A phenylalanine, flanked by a proline and an arginine, sits among the tyrosines and charged side chains of a largely helical binding site. It belongs to the target, 17772_t:CDS:1 from Glomeromycetes, shown here as what may be a single domain. Every structure below is a model, and every gain, loss or lack of change is calculated rather than measured.

Target sequence: MSRKERLLAFIYEVLTEVMKINSNSSEVILQDQPSMILQKLSQKVDKADSYAIYCYYEFGLAVINHLNELIEQGQKRTQNKLNTEVQRYLPTGTSLAVTKDKIKKARKMVDIFSPIGPFRIHYVHSFSVDQLSYFKKDDINFIKQNYQTLRRYEYAKHLESVESTSSRGI

Starting minibinder, 68 residues: MKTLLEIYEEDGGDLDEDQFEFVIFLEDIIKTGNSNPFIIRILKREARRLFGKDAEFFIKIIEKMAKQ

Folding the sequences together gives this model.
Amino acid sequence: MSRKERLLAFIYEVLTEVMKINSNSSEVILQDQPSMILQKLSQKVDKADSYAIYCYYEFGLAVINHLNELIEQGQKRTQNKLNTEVQRYLPTGTSLAVTKDKIKKARKMVDIFSPIGPFRIHYVHSFSVDQLSYFKKDDINFIKQNYQTLRRYEYAKHLESVESTSSRGI
Amino acid sequence: MKTLLEIYEEDGGDLDEDQFEFVIFLEDIIKTGNSNPFIIRILKREARRLFGKDAEFFIKIIEKMAKQ
């Protein structure tokens, strides 16, 4: 899958409300079939990836907030202090290089989702933290621009609907 | 049944663009029932940021959803 195709797939997945279809799921009578077990396990794997995105996002917010606190305190070498402090909280033996990489990924999740609403992480099911970490600044800007266009359209539609209902006099 | 959007606007609340998006999104999460501790934290934070004094109305709904 090309980089552009992946970017467009992400936009479709998180910026369009394709899941407005009410579940027509009938009662599940087919419990414990082999295909249902694999399907349930696959769904759990997808949820685990989504939970990792939430965790990295929250970690990124905490990292940014703590860095700002260090700066406000007049601390020197604030990035280095942050990196070593985070390293202490990670499993014993975690290298500084791995620590810096986790921080970079966490900040990337904030860069992607804060402009489009962090609750849109809820809709991610085809992307991992690692895949999202490859998005560049231009990719993130493109996502933001599509988001702003979509939200303006949806809000204008809502306002038109409200106005039409209240102004339906003769 | 009335949506959260209908309930809030009937109570005289006007929604700006950010608030509208939040209400639509919360309604969707309630309908799907797919929530986790991290989305609950995010939703509460956004409710407080976007609605100020009115945030408690949404916080109670979010907490009820989290207990399911």

All substitutions are in the binder, and each design is compared with the baseline, the best design up to that point.

## Aspartate at 46

Binder E46, in helix 3, lies against that phenylalanine, target F119. What happens when E46D shortens it? The substitution is predicted to be harmless, and the baseline stays. D46 only grazes F119, while binder R41 takes over from R45 in a salt bridge to target E58. Such rearrangements may offset the shorter reach.

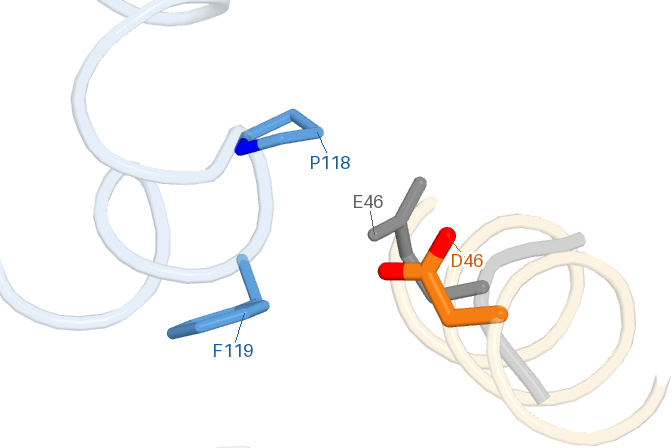
E46D beside target P118 and F119, with the old side chain gray, the new one orange and target residues blue. Throughout, dashed lines are the polar contacts of just the one model drawn; the description keeps to bonds found in a majority of the models.

## Aspartate at 21

In helix 2, E21 touches target F119, hydrogen-bonds to Y147 and forms salt bridges with R120 and R151. How does the same shortening, E21D, fare here? Predicted binding is improved, and D21 joins the baseline. It still meets all these partners, though it now packs against R151 without a salt bridge. A less flexible acid may cost less to hold in place.

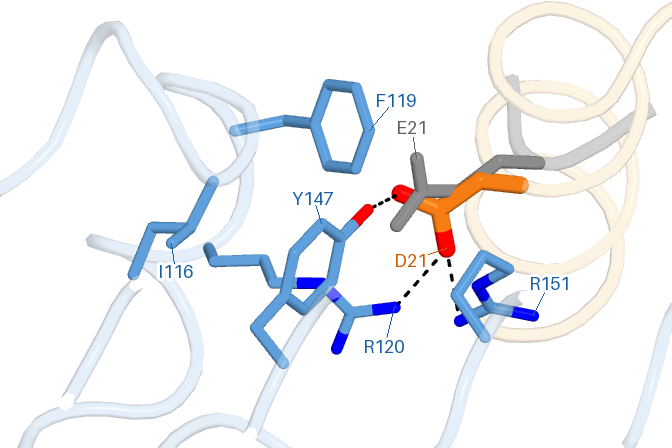
E21D with target F119, R120, Y147 and R151.

## Lysine at 46

In this baseline, E46 rests on target P118. What does reversing its charge with E46K do? It is predicted to be very harmful. No reliable binding arrangement emerges, so contacts cannot explain the loss, though a positive charge may sit badly beside binder R45.

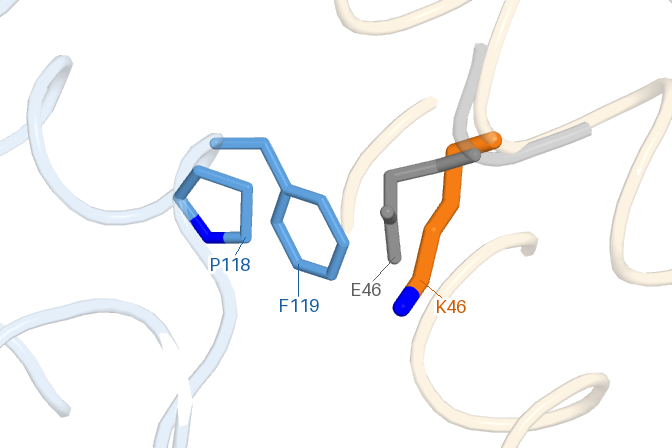
E46K near target P118 and F119.

## Alanine and valine in helix 1

Binder L5 packs against target H158, and E9 hydrogen-bonds to it. What follows from L5A with E9V? Predicted binding is reduced. A5 has no lasting target contact, V9 only brushes H158, and binder D21 leaves target F119. A looser hold on the histidine is the likely cause, but neither substitution can be singled out.

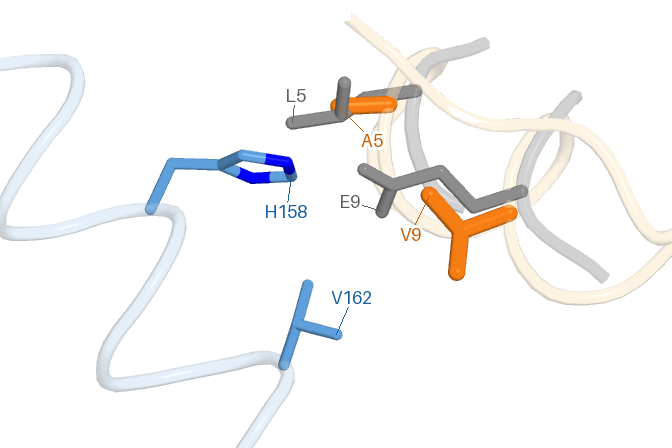
L5A and E9V near target H158 and V162.

## Tryptophan at 17, methionine at 42

Binder E17, in helix 2, pairs with target R152 and leans on Y155, while I42, in helix 3, sits against target Y54, P118 and F119. How do E17W and I42M perform together? They are predicted to destabilize the complex greatly. M42 keeps the same partners, and W17 lies on R151 and Y155 but cannot form a salt bridge. Binder F20, N34 and I39 also lose contacts. The missing charge or a poorer fit of either side chain could be responsible.

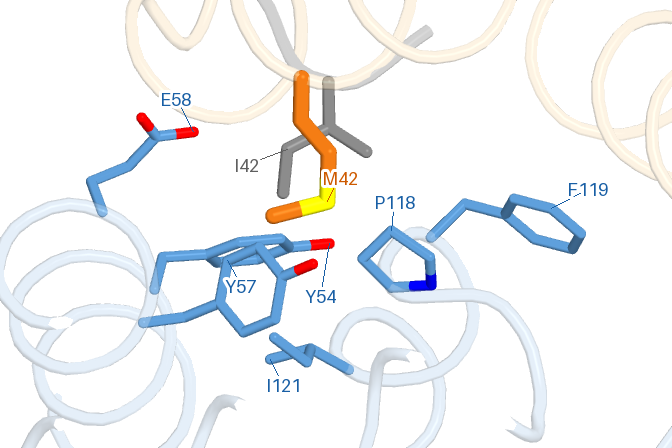
I42M among target Y54, E58, P118 and F119.

## Leucine at 45, glutamine at 46

Binder R45 forms a salt bridge with target E58, and E46 touches target P118. What if R45L and E46Q remove both charges? The pair is predicted to be harmful. Q46 stays on P118, but L45 finds no stable partner. The broken salt bridge is a plausible cause, although the substitutions are not tested separately.

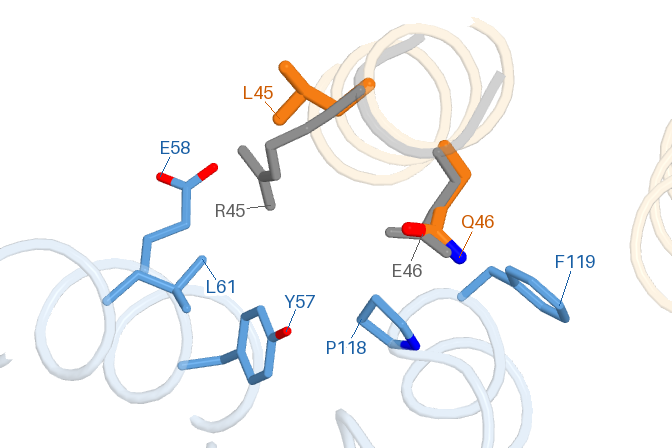
R45L and E46Q with target E58, P118 and F119.

## Histidine at 17, phenylalanine at 43

Binder E17 meets target R152 and Y155, whereas L43, in helix 3, scarcely reaches target F119. What is the effect of E17H with L43F? Predicted binding is sharply reduced, and the model cannot place the binder with confidence. The acid at 17 is gone again, which suggests that it matters, but a bulky F43 could also disturb the binder's fold.

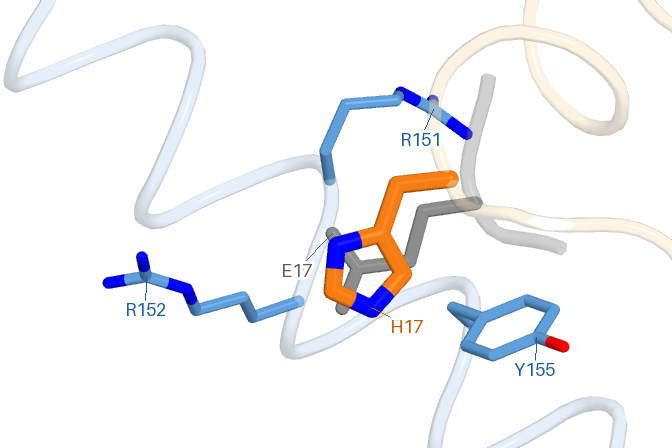
E17H near target R151, R152 and Y155.

## Asparagine at 20

The ring of F20, in helix 2, lies across target E154, Y155 and H158. How does F20N, a smaller and polar choice, compare? It is predicted to be very harmful. N20 hardly reaches Y155, binder L5 and E9 lose target H158, and the backbone of binder L15 loses its hydrogen bond to Y155. The ring appears to anchor this whole end of the interface.

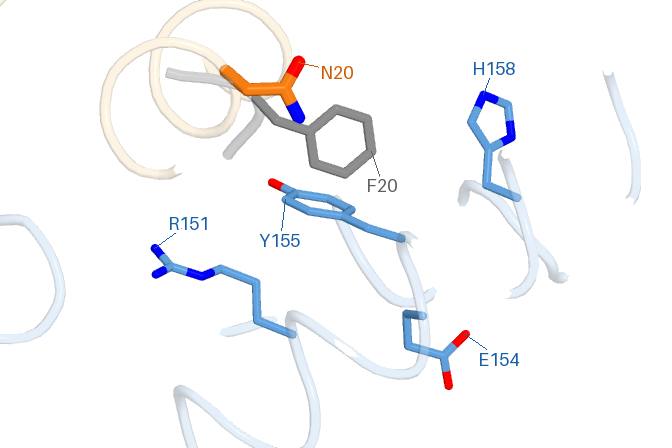
F20N with target E154, Y155 and H158.

## Tyrosine at 20

F20Y adds a hydroxyl to the ring that covers target E154, Y155 and H158. Does that matter? Predicted binding is essentially unchanged, and the baseline keeps F20. Y20 covers the same residues, which suggests that the ring does the work and the hydroxyl is simply tolerated.

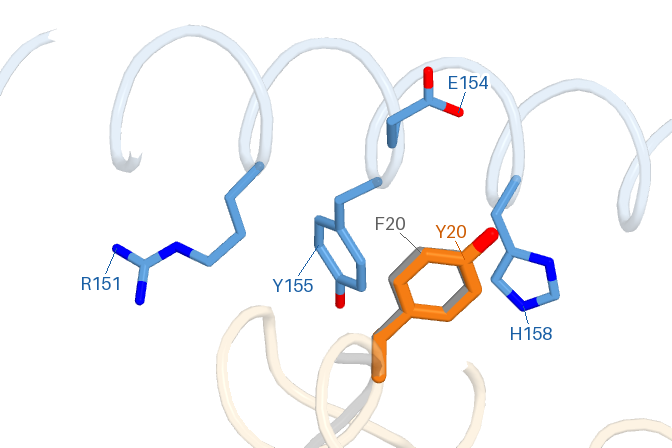
F20Y with target E154, Y155 and H158.

## Tryptophan at 38

In helix 3, F38 packs against target Y51, Y54 and C55. What does the larger ring of F38W bring? It is predicted to stabilize the complex, and W38 is carried forward. It gives up C55, keeps both tyrosines and reaches target S50, I121 and H122. The broad indole probably fills the space between these target helices better, even though binder N36 loses Y51 and I39 loses Y54.

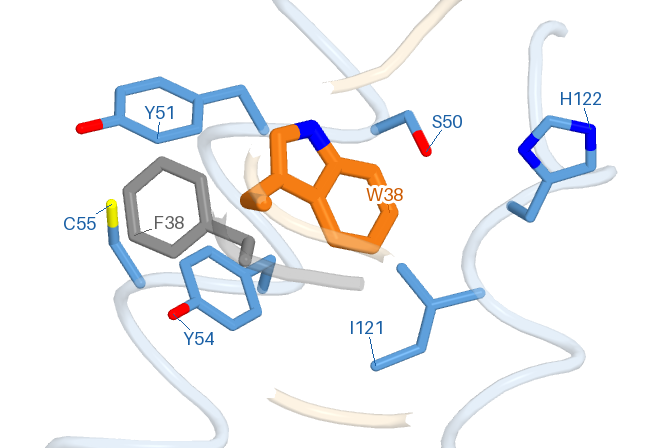
F38W among target S50, Y51, Y54, C55, I121 and H122.

## Isoleucine at 9, tyrosine at 20

Binder E9 hydrogen-bonds to target H158, which F20 also touches, along with E154 and Y155. How does E9I combine with F20Y? Predicted binding is reduced. I9 only skims target L159 and V162, while Y20 shifts to hydrogen-bond with H158 and the L159 backbone. Binder I39 and E46 lose target F119. Since F20Y alone is harmless on an earlier baseline, the loss of E9 is the likelier cause.

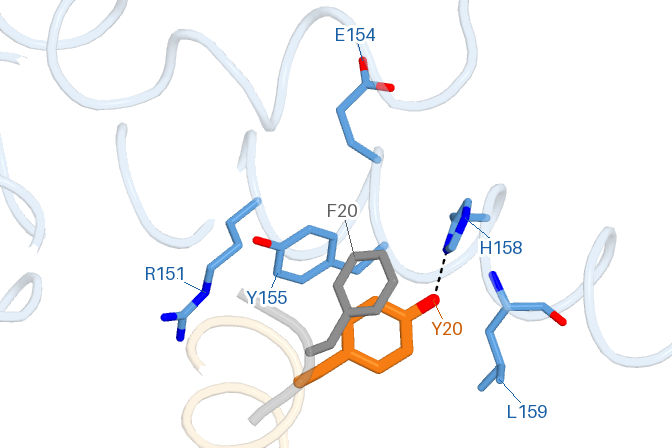
F20Y with target Y155, H158 and L159.

## Tyrosine at 20, valine at 25

Binder F25, in helix 2, contacts target F119, H122 and Y123, while F20 covers target E154, Y155 and H158. What comes of F20Y with F25V? The pair is predicted to be helpful, and both enter the baseline. Y20 keeps the same partners, and V25 retains F119 and Y123, trading H122 for the target's E17. A smaller side chain may let the helix settle more comfortably. The earlier neutral result for F20Y points toward V25, but V25 is never tested alone.

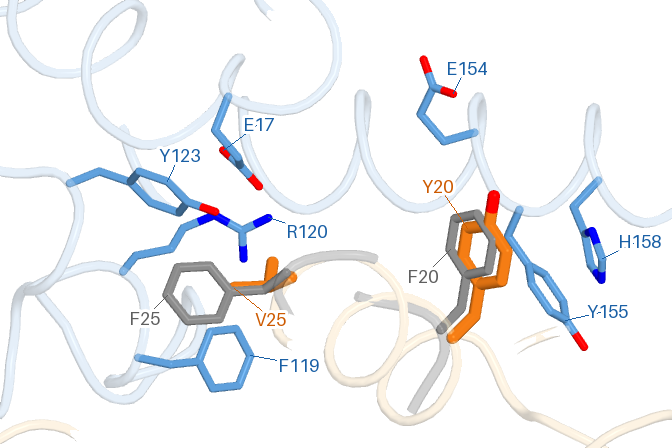
F20Y and F25V with target E17, F119, Y123, Y155 and H158.

## Proline at 18

Near the start of helix 2, D18 forms a salt bridge with target R151. What does D18P do? It is predicted to be harmless, and D18 stays. P18 makes no consistent target contact, but binder E17 gains one with target R152. This salt bridge seems dispensable, and proline is often tolerated in a helix's first turn.

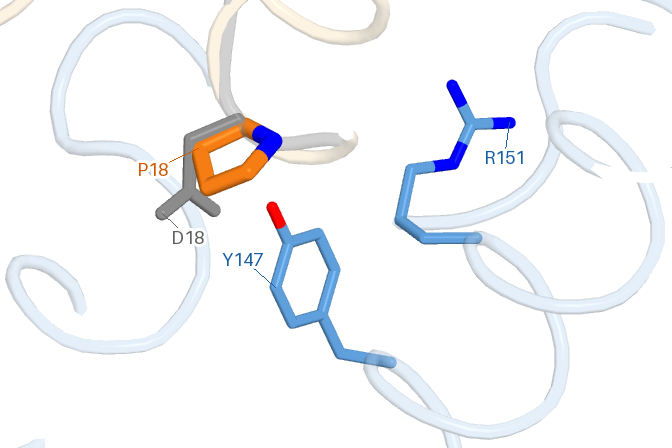
D18P near target Y147 and R151.

## Arginine at 15

Loop residue L15 hydrogen-bonds to target Y155 through its backbone. Does the side chain swap L15R make a difference? Predicted binding is reduced. The backbone bond survives, and binder D21 even moves away from the like charge of target E17. The contacts do not explain the result, though a positive charge may be unwelcome near target R151 and R152.

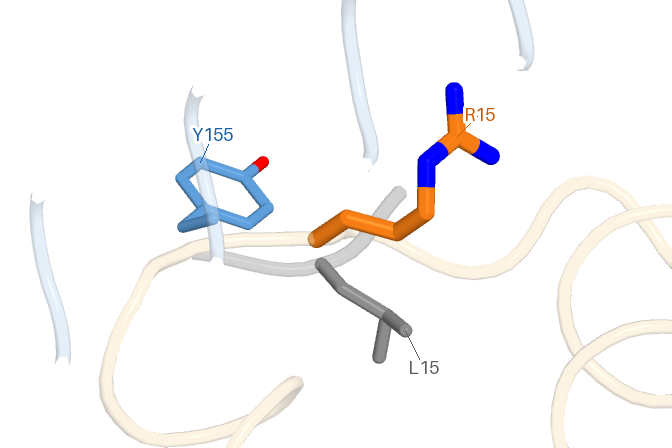
L15R beside target Y155.

## Aspartate at 36

Binder N36, in the loop before helix 3, hydrogen-bonds to target H122. What happens when N36D turns the amide into an acid? Predicted binding is about unchanged, so N36 remains. D36 merely brushes target K47, but binder N34 picks up a hydrogen bond to H122 and binder R41 forms one to target Y54, probably making up the difference.

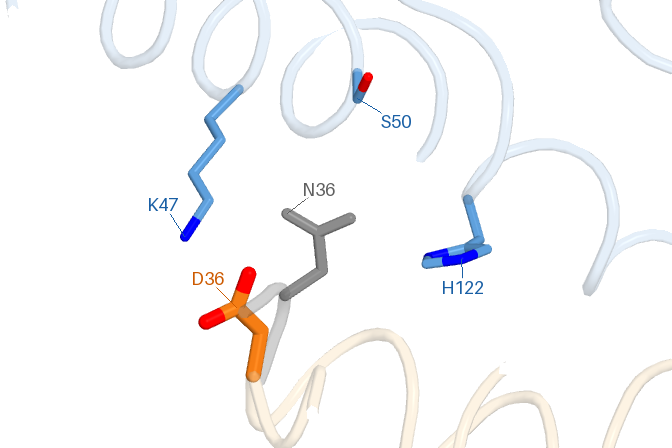
N36D near target K47, S50 and H122.

## Lysine at 15

L15K puts a lysine on the backbone that bonds to target Y155. How does it fare? It is predicted to destabilize the complex. K15 keeps the bond and adds packing on Y155, so its contacts offer no explanation. Together with L15R, it suggests that this position disfavors long, positive side chains.

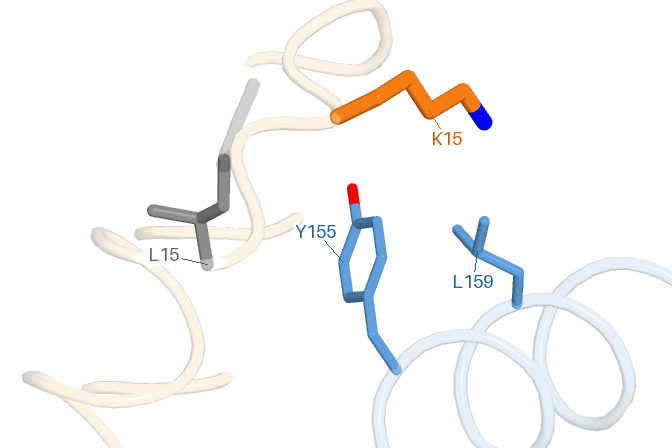
L15K near target Y155 and L159, with the old binder laid onto the new pose.

## Aspartate at 46, revisited

Binder E46 now lies against both target P118 and F119. What does E46D do on this baseline? Predicted binding is greatly reduced, although the same substitution is harmless in the starting design. D46 touches the same residues, leaving the drop unexplained. The intervening substitutions may have made the fit less forgiving, so a neutral result need not transfer between designs.

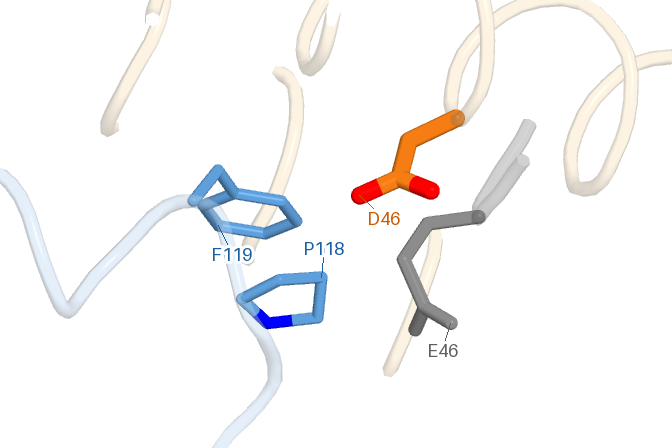
E46D with target P118 and F119.

## Leucine at 22

F22, in helix 2, packs against target F119. What if F22L replaces its ring with a branched chain? The substitution is predicted to be harmful. L22 still touches F119, but binder D21 shifts toward target F119 and R151, losing its packing on Y147, and binder E17 and Y20 also lose packing. The ring may help hold helix 2 in position.

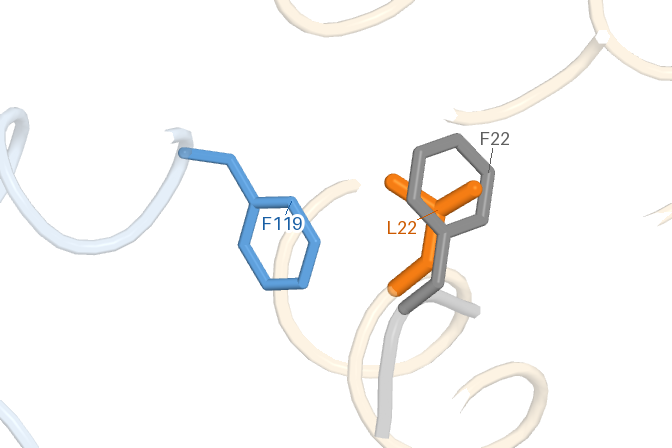
F22L beside target F119.

## Valines at 15 and 24

The L15 backbone bonds to target Y155, and I24, in helix 2, touches target V18. What is the effect of trimming both with L15V and I24V? The pair is predicted to be harmless, and the baseline stands. V15 preserves the hydrogen bond, while V24 no longer holds a target contact. The touch on V18 seems to contribute little.

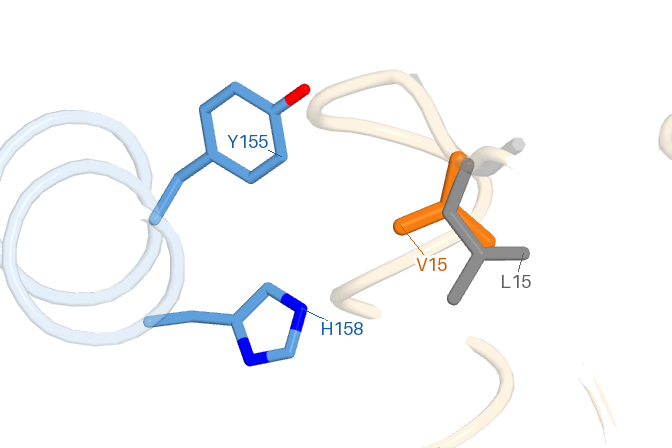
L15V near target Y155 and H158.

## What the target wants

The best design carries F20Y, E21D, F25V and F38W. Its predicted binding is greatly improved over the start, and its interface is modelled with confidence.

Final sequence: MKTLLEIYEEDGGDLDEDQYDFVIVLEDIIKTGNSNPWIIRILKREARRLFGKDAEFFIKIIEKMAKQ

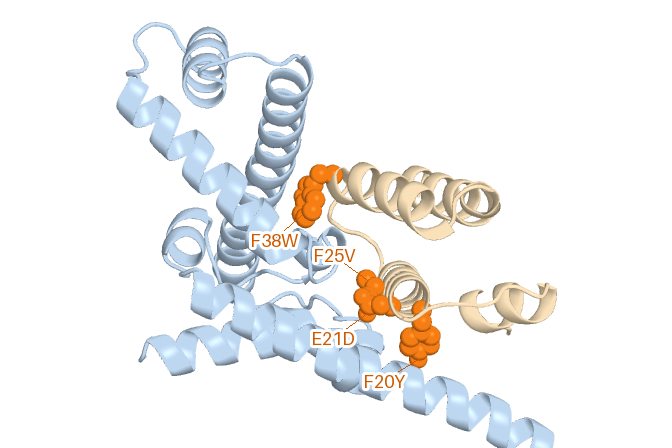
The final complex, with the target pale blue, the binder pale orange and side chains that differ from the start as orange spheres.

The predictions favor aromatic rings at three binder positions: phenylalanine or tyrosine at 20 against target Y155 and H158, phenylalanine at 22 against target F119, and tryptophan at 38 against target Y51, Y54 and I121. Target F119 is also surrounded by the binder's hydrophobic V25, I39, I42 and L43, with the compact valine favored in combination with Y20.

Among polar residues, they favor aspartate at 21, facing target R120 and Y147, and glutamate at 46, beside target P118 and F119. Binder E9 at target H158, E17 near target R151 and R152, and R45 at target E58 also look worth keeping, though that evidence comes only from paired substitutions. Binder positions 18, 24 and 36 appear more tolerant.

The predictions argue against a small polar residue at 20, leucine at 22, positive charge at 15 or 46, and shortening E46 once the other favored substitutions are in place.